An arginine on a helix of the Tse2 ADP-ribosyltransferase toxin domain-containing protein, a bacterial target, stands out in this binding site. Its side chain offers both a charged tip for hydrogen bonds and a long stem to lean on.

The target sequence is: MRARISHELALLRRHFGDVEHAEANGEDWFRIPRYVLPDGWRMGDKAVSELPVCFLVKGNYPGDAPYGFLTPAGLNFKGAAPNNTGAPPSTPPFSGEWLHFSWSVENWSATADVGKGSNLLAWVRSFIVRLQEGA

The starting binder is a nanobody (VHH): EVQLVESGGRLVRTGGSLRLSCAASGDTNSVFSYGWFRQAPGKEREVVAEIVAFSGRTWHADFVKGRFTISRDNAKNTVYLQMNSLKPEDTAVYYCAALGIGSKSGEYPHWGQGTQVTVSS

In silico complex, binder last:
């Protein structure tokens, strides 16, 4: 595990709890077991307040931001399939069926000091912005 | 913008207790987390505790674990630091800080003016 990834895993765990990490094909996968959702999201007909989220970090990180995040398949907003979603482009090393959200951030600017620039905490935090949009 | 005003700092004896308050106003709905930091004379500022606004998840630095507790009253937009079993080394100016959902870094950009805590022998 690269030193930067190890540092940022600790940072994520500080804010999100028992974050899982797995290396696959020279890349890093992260799973946040209990990500708190805004109102309106459902699995099937049942409202959910939290669920697991995962994402891939490629080898060019932190030079480039990560792209997209995954939720359990079947996640919907008030019965509507969410916009800009589809099958995962890569299979995560975590069990279950996943739905990929096409999501990117603007103005990515990482620094050697993890805390002073763009980082995975900021990346994961940005998912709140997407999920507040609804479908 | 978020404005933060700390209060409650005073002189207390070793072993005593104190509760600090941080009143938040302005755009508090866009805050991701609040933190308490402290700075003793001649020392670097250090994080004491954090609370994630949306989940209520807390984190405490090892040097205060079991003695200090961060909490938040959402209705009052107020963050607290309950400080028990105070030691002389806890003497510092205590700062409240807020980190926004849209921030690109982990660095806290919004700070209060601080409140002095002095723990006497």
């Amino acid at each position: 595990m690269r030193a930067r990834i190890s540092h940022e895993l600790a940072l994520l765990r500080r804010h999100f709890g028992d974050v899982e990490h797995a290396e696959a094909n020279g890349e890093d996968w992260f799973r946040i077991p209990r990500y708190v959702l805004p109102d309106g999201w459902r699995m099937g007909d049942k409202a959910v307040s939290e669920l697991p989220v995962c994402f891939l970090v490629k080898g060019n990180y932190p030079g480039d931001a990560p792209y997209g995040f995954l939720t359990p398949a079947g996640l919907n907003f008030k019965g509507a399939a969410p916009n800009n979603t589809g099958a995962p482009p890569s299979t995560p090393p975590f069990s279950g069926e996943w739905l990929h959200f096409s999501w990117s951030v603007e103005n990515w600017s990482a620094t050697a000091d993890v805390g002073k620039g763009s980082n995975l905490l900021a990346w994961v935090r940005s998912f709140i912005v997407r999920l507040q949009e609804g479908a | 913008e978020v404005q933060l005003v700390e209060s409650g700092g005073r002189l207390v004896r070793t072993g005593g207790s104190l509760r600090l308050s941080c009143a938040a106003s302005g755009d508090t709905n866009s805050v991701f987390s609040y933190g308490w930091f402290r700075q003793a004379p001649g020392k670097e500022r250090e994080v004491v505790a954090e609370i994630v606004a949306f989940s209520g998840r807390t984190w405490h630095a090892d040097f205060v674990k079991g003695r200090f507790t961060i909490s938040r009253d959402n209705a009052k937009n107020t963050v607290y630091l309950q400080m028990n079993s105070l030691k002389p080394e806890d003497t510092a100016v205590y700062y409240c800080a807020a980190l926004g959902i849209g921030s690109k870094s982990g660095e806290y950009p919004h700070w209060g003016q601080g409140t002095q805590v002095t723990v006497s022998s």

Residues are numbered sequentially along each chain, not by an antibody scheme. Every structure and binding outcome here is computed, and none is measured.

At the start, the binder's CDR3 loop gathers around that arginine, target R125. CDR1 sets F32 against a largely hydrophobic patch beside it, and CDR2 meets target R13 through F16. Each step makes one or more swaps in the template, meaning the best design so far.

## Step 1: S105R

Binder S105 lies against target G117, and its backbone hydrogen-bonds to target R125. What happens if it becomes arginine?

The variant scores below the template and is set aside. The backbone bond survives, but the contact with G117 goes. A long, positive side chain probably sits poorly so near the target's own positive K116 and R125.

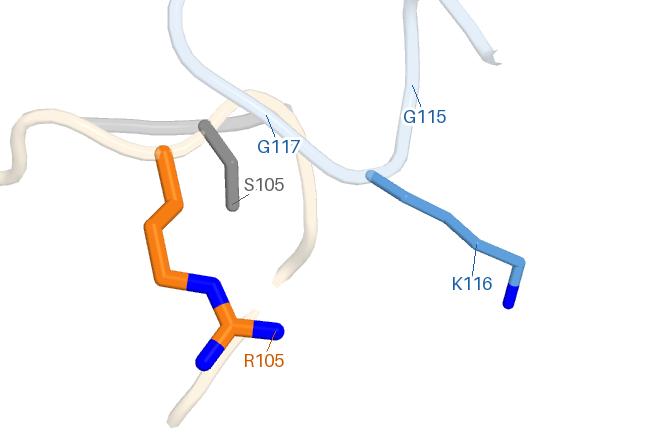
S105R near target G115, K116 and G117, with the old side chain in gray, the new one in orange and the target in blue. Only one of the repeated predictions is pictured each time, with dashes for its possible hydrogen bonds; the text counts only contacts that most of the models share.

## Step 2: R57N+K104Y

Binder R57 hydrogen-bonds to the backbone of target R13 and rests on H15 and F16, while binder K104 only grazes the target around E106 and S118. How do asparagine and tyrosine fare in their places?

The predicted loss is large. N57 bonds to the target's H15 backbone but gives up the arginine's packing, and binder F32 loses target I128. Y104 meets target V105 and bonds through its backbone to S118. The lost packing may outweigh these additions, though neither swap is tested alone.

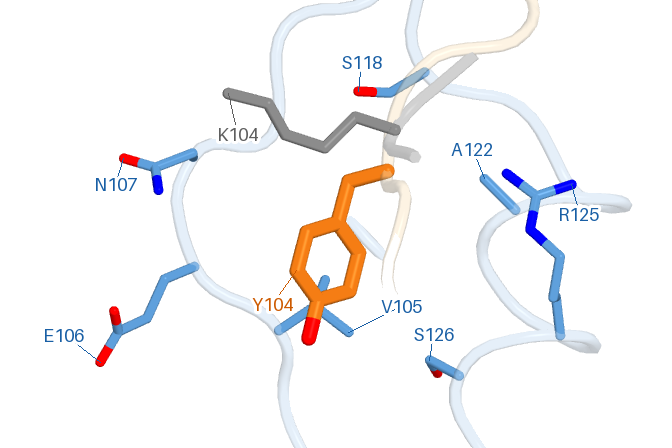
K104Y among target V105, E106, N107 and S118.

## Step 3: F32L+V52G

Binder F32 nestles among target F16, L121, R125 and I128, and binder V52 touches target H15. Can smaller residues do these jobs?

The pair scores far below the template. No reliable bound arrangement emerges, so there are no new contacts to read. Both swaps remove nonpolar bulk, which plausibly leaves the interface underfilled.

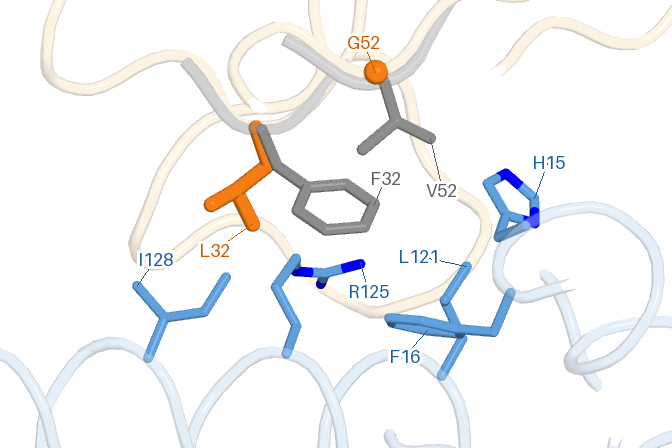
F32L+V52G overlaid on the template's pose, beside target H15, F16, L121, R125 and I128.

## Step 4: E50R

Binder E50 forms a salt bridge with target R14. What follows from reversing its charge?

The predicted effect is strongly negative, and the nanobody can no longer be placed with confidence. The likely cause is that an attraction has become a repulsion between two arginines.

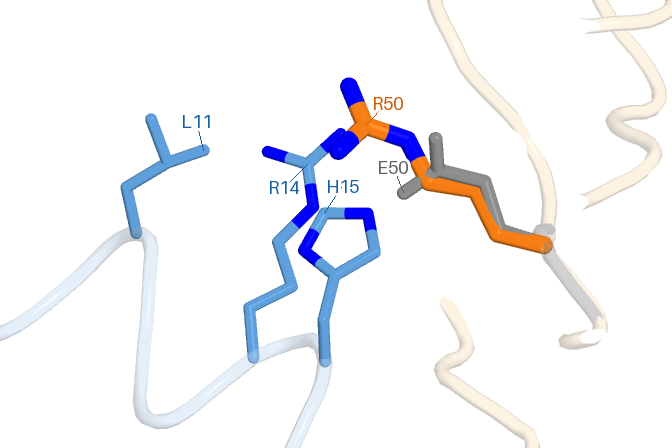
E50R overlaid on the template's pose, near target L11, R14 and H15.

## Step 5: V52P

Proline is nonpolar and close to valine in size. Can it stand in for binder V52 against target H15?

This variant is predicted to bind far worse, and its position on the target is uncertain. Proline restricts the backbone and lacks an amide hydrogen, so it may distort CDR2 despite its similar size.

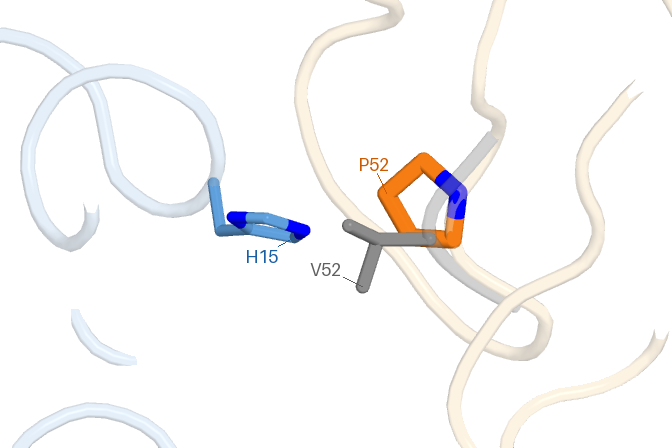
V52P overlaid on the template's pose, next to target H15.

## Step 6: V52H

Binder V52 offers target H15 only a nonpolar surface. What about histidine, which can also form hydrogen bonds?

The result is a predicted loss. H52 bonds to both the side chain and backbone of target H15 and presses on H15 and F16. Binder S55 reaches target V36 and binder R57 bonds to the H15 backbone, but binder F32 leaves target L121. Fitting in a larger, polar ring may cost more than the added contacts repay.

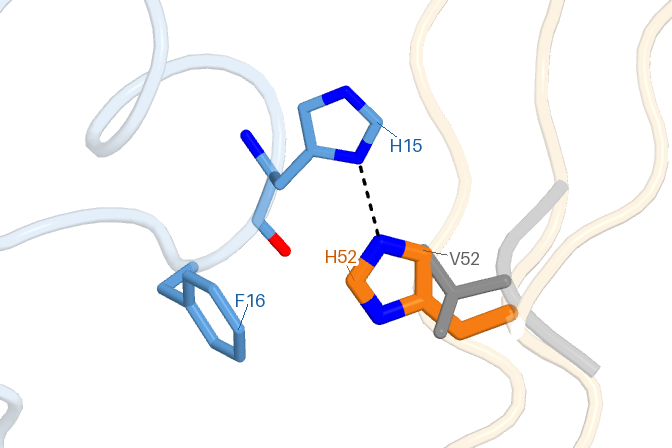
V52H with target H15 and F16.

## Step 7: E50W+I101Q

Binder E50 pairs with target R14, while binder I101 leans on target I128 and bonds through its backbone to R125. What if the first turns aromatic and the second polar?

Together they bring a large predicted loss, with no dependable model of the complex. Tryptophan cannot keep the salt bridge, and glutamine is a less natural partner for I128, so either swap could be responsible.

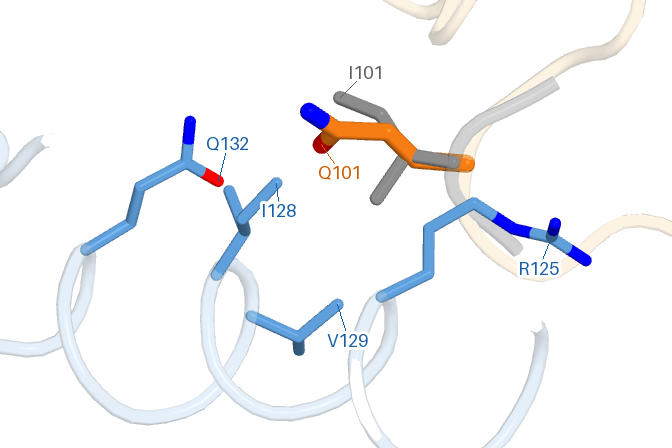
I101Q overlaid on the template's pose, facing target R125, I128, V129 and Q132.

## Step 8: K104G

Binder K104 skims target E106, N107, G117 through N119, A122 and R125. What does removing its side chain do?

The variant is predicted to bind better and becomes the template. The G104 backbone hydrogen-bonds to target S118, and binder F54 gains target V36, although binder R57 loses its bond to the R13 backbone. Glycine may let the loop settle while shedding a charge that has no firm partner.

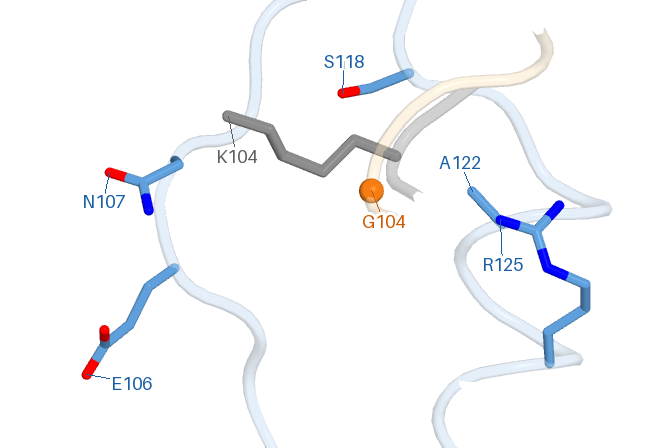
K104G amid target E106, N107, S118, A122 and R125.

## Step 9: L99E+G104Q

Binder L99 rests on target R125, and binder G104 has its backbone bond to target S118. How does the design respond to an acid at 99 and an amide at 104?

It scores far below the template. E99 does form a salt bridge with R125, Q104 keeps the S118 bond and adds one to the target's E106 backbone, and binder R57 regains target R13. However, binder F32 loses target H15 and L121. That loss, or the cost of stripping water from the new polar groups, may explain the result.

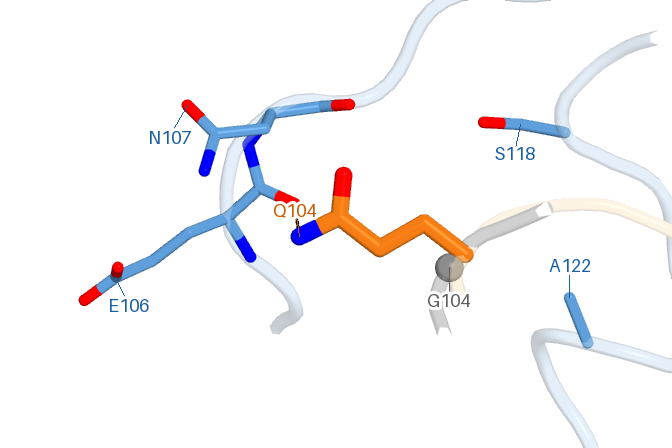
G104Q beside target E106, N107, S118 and A122.

## Step 10: G106Y

In the current template, binder G106 makes a backbone-to-backbone hydrogen bond with target G117. What comes of putting tyrosine here?

The predicted effect is negative. Y106 lies across target K116, G117 and S118, but the backbone bond disappears. The bulky ring probably keeps the two loops from approaching as closely.

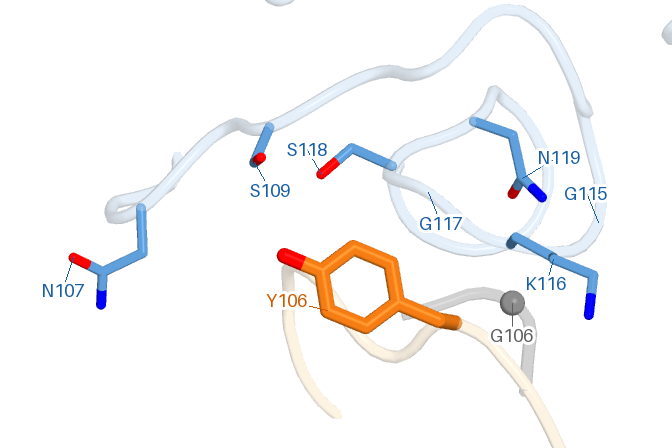
G106Y along target G115 through N119.

## Step 11: G106D

Binder G106, with its backbone bond to target G117, is still in place. How does aspartate compare?

This swap gives a predicted gain and is carried forward. D106 forms a salt bridge with target R125, a hydrogen bond to N119 and a backbone bond with G115, and it fits against G115 and L121. Binder S105 also picks up target K116.

In exchange, binder F32 loses target L121, and binder G100 and E107 lose their backbone bonds to target R125 and G115, respectively. A short acid that reaches both R125 and N119 seems to be worth that price.

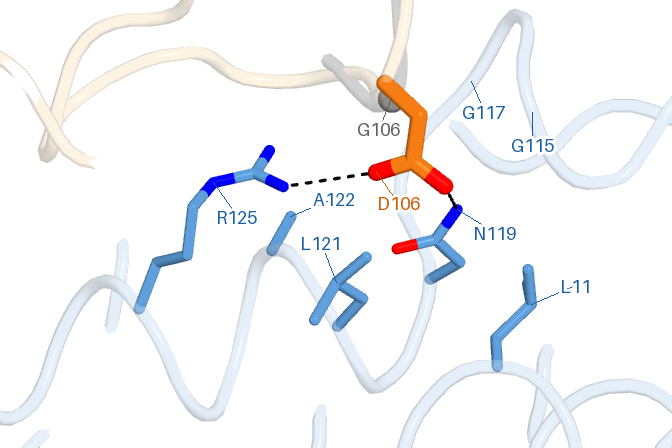
D106, from the swap G106D, among target G115, N119, L121 and R125.

## Step 12: G104K+P109D

With D106 present, binder G104 only brushes target G117, S118, A122 and R125, and binder P109 has no lasting contact with the target. What if lysine returns at 104 while 109 becomes aspartate?

The pair scores above the template, and both swaps are kept. K104 hydrogen-bonds to the backbone of target E106, D109 finds no steady partner, and binder I101 loses a contact with target V129. These contacts do little to explain the gain. Since removing lysine is favored in step 8, either the altered loop now suits it or D109 helps indirectly.

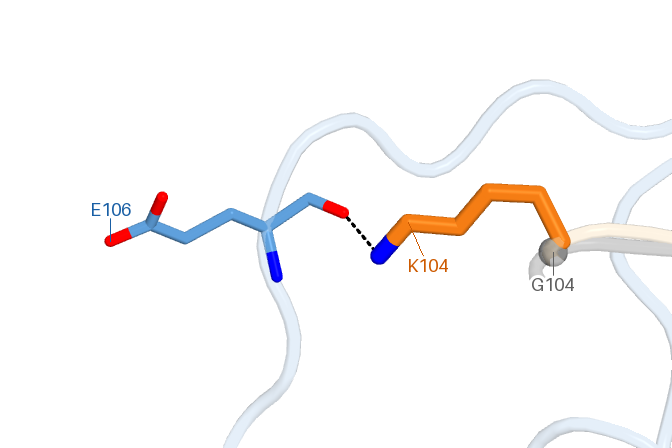
G104K next to target E106.

## Step 13: K104L+D106N

Binder K104 bonds to the target's E106 backbone, and binder D106 engages target G115, N119, L121 and R125. What happens when both lose their charge?

The variant is predicted to bind far worse. L104 touches target V105 and N107 and bonds through its backbone to S118, but N106 retains only L121, and binder S105 slips off target K116. Asparagine has nearly the shape of aspartate, so the missing charge at 106 is a likely cause, though K104L may contribute.

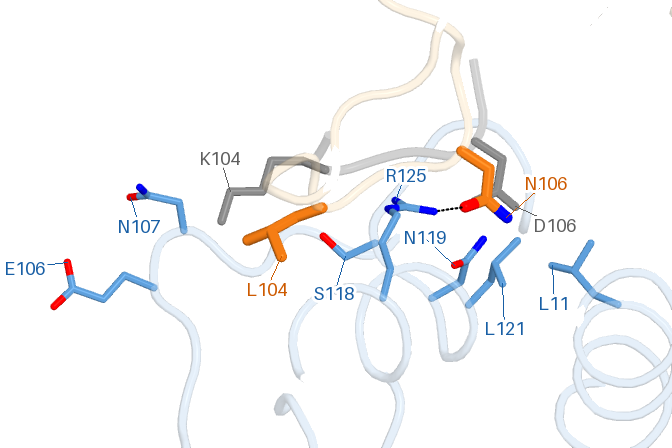
K104L+D106N with target N107, S118, N119, L121 and R125.

## Step 14: F32H

Binder F32 now sits against target H15, F16, R125 and I128. Does a more polar ring suit this spot?

Histidine brings a predicted loss. It hydrogen-bonds to H15 and stays on F16 and R125, but neither it nor binder F54 touches I128 any longer. The patch appears to prefer a larger, hydrophobic ring to an extra hydrogen bond.

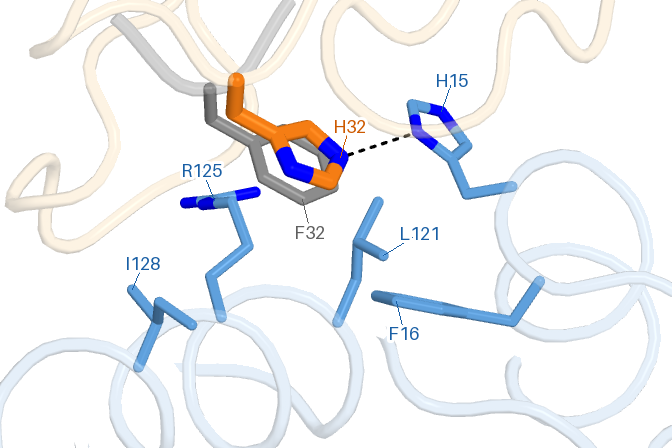
F32H among target H15, F16, L121, R125 and I128.

## Step 15: F32R+D106N

Binder F32 and D106 both contact target R125, one by packing and the other by a salt bridge. What is the effect of arginine at 32 with asparagine at 106?

The predicted effect is strongly negative, and no trustworthy placement of the binder remains. The pair removes a negative charge near R125 and brings in a positive one, which probably repels it. Each swap's share is unknown.

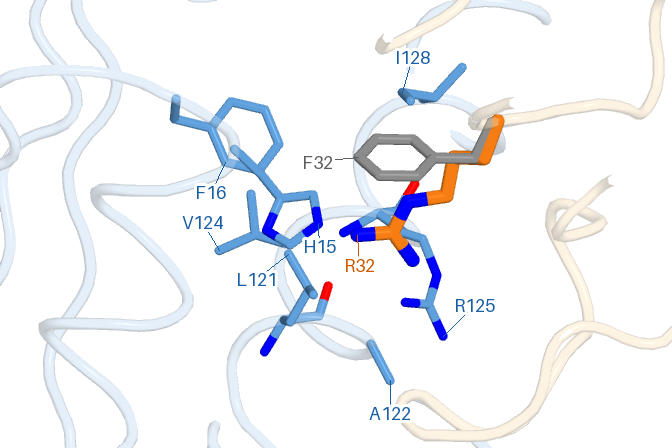
F32R overlaid on the template's pose, near target H15, F16, L121, R125 and I128.

## Step 16: R57Y

Binder R57 hydrogen-bonds to the backbone of target R13 and R14 and lies along H15, F16 and G17. Can tyrosine take over?

The variant scores about level with the template, which keeps R57. Y57 makes none of those hydrogen bonds but covers target R14 through G17. Broad coverage may be what matters here, which would also fit the loss with the short asparagine in step 2.

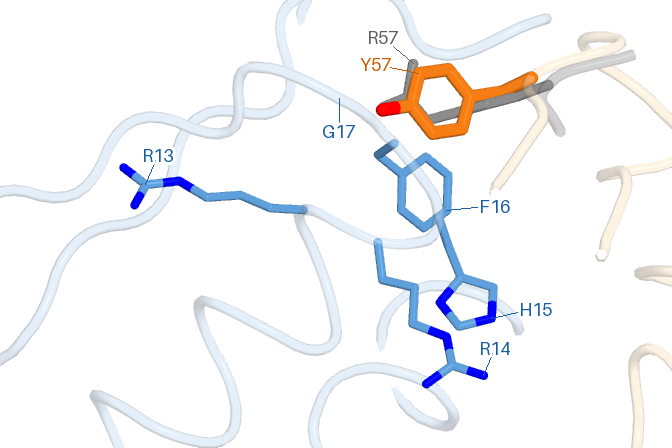
R57Y along target R13 through G17.

## Step 17: I101M

Binder I101 leans on target I128. How does methionine, another hydrophobic residue, do there?

It scores far below the template. M101 still touches I128, but binder F32 and F54 both lose that residue, and binder R57 loses target G17. The stiffer, branched isoleucine may hold a hydrophobic cluster together in a way that flexible methionine cannot.

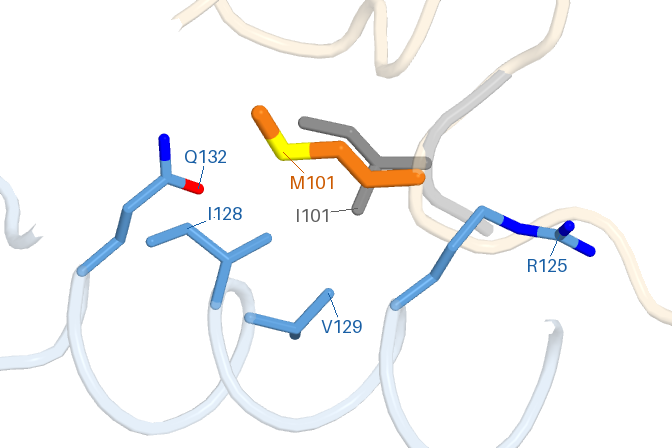
I101M facing target R125, I128, V129 and Q132.

## Step 18: L99I

Binder L99 rests on target R125. Does moving its branch point, to make isoleucine, matter?

Predicted binding is essentially unchanged, and L99 stays. I99 keeps the R125 contact, and binder I101 gains target V129. Either side chain seems to give the arginine an adequate nonpolar surface.

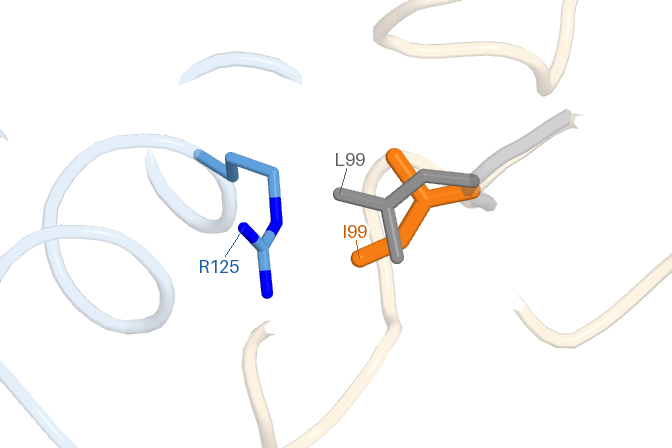
L99I beside target R125.

## What this target wants

The best design overall is the template from step 12, which is predicted to bind far better than the start. Because position 104 returns to lysine, its net change is G106D+P109D.

Its sequence is: EVQLVESGGRLVRTGGSLRLSCAASGDTNSVFSYGWFRQAPGKEREVVAEIVAFSGRTWHADFVKGRFTISRDNAKNTVYLQMNSLKPEDTAVYYCAALGIGSKSDEYDHWGQGTQVTVSS

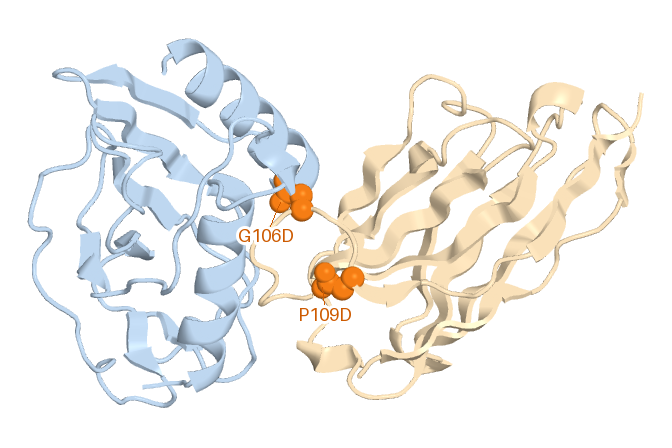
The whole final complex, with the target in pale blue, the binder in pale orange and the side chains that differ from the start as orange spheres.

The predictions favor well-placed acids opposite the target's arginines: binder D106 for R125 and binder E50 for R14. A salt bridge is no guarantee, as the variant carrying E99 shows, and at binder position 99 leucine and isoleucine serve about equally.

They also favor a snug hydrophobic cluster around target I128, built from binder F32, F54 and the branched I101. Along the target's R14 to G17 stretch, they prefer a compact valine at binder position 52 and a broad side chain, arginine or tyrosine, at 57. Binder position 104 appears to depend on context, and D109 belongs to the best design without a demonstrated role of its own.

The predictions disfavor arginine at binder positions 50 and 105, histidine at 32, proline or histidine at 52, methionine at 101 and tyrosine at 106, along with the paired swaps that neutralize D106. New contacts are worth judging by what they displace, since several variants add hydrogen bonds, loosen the packing around binder F32 and are predicted to bind worse.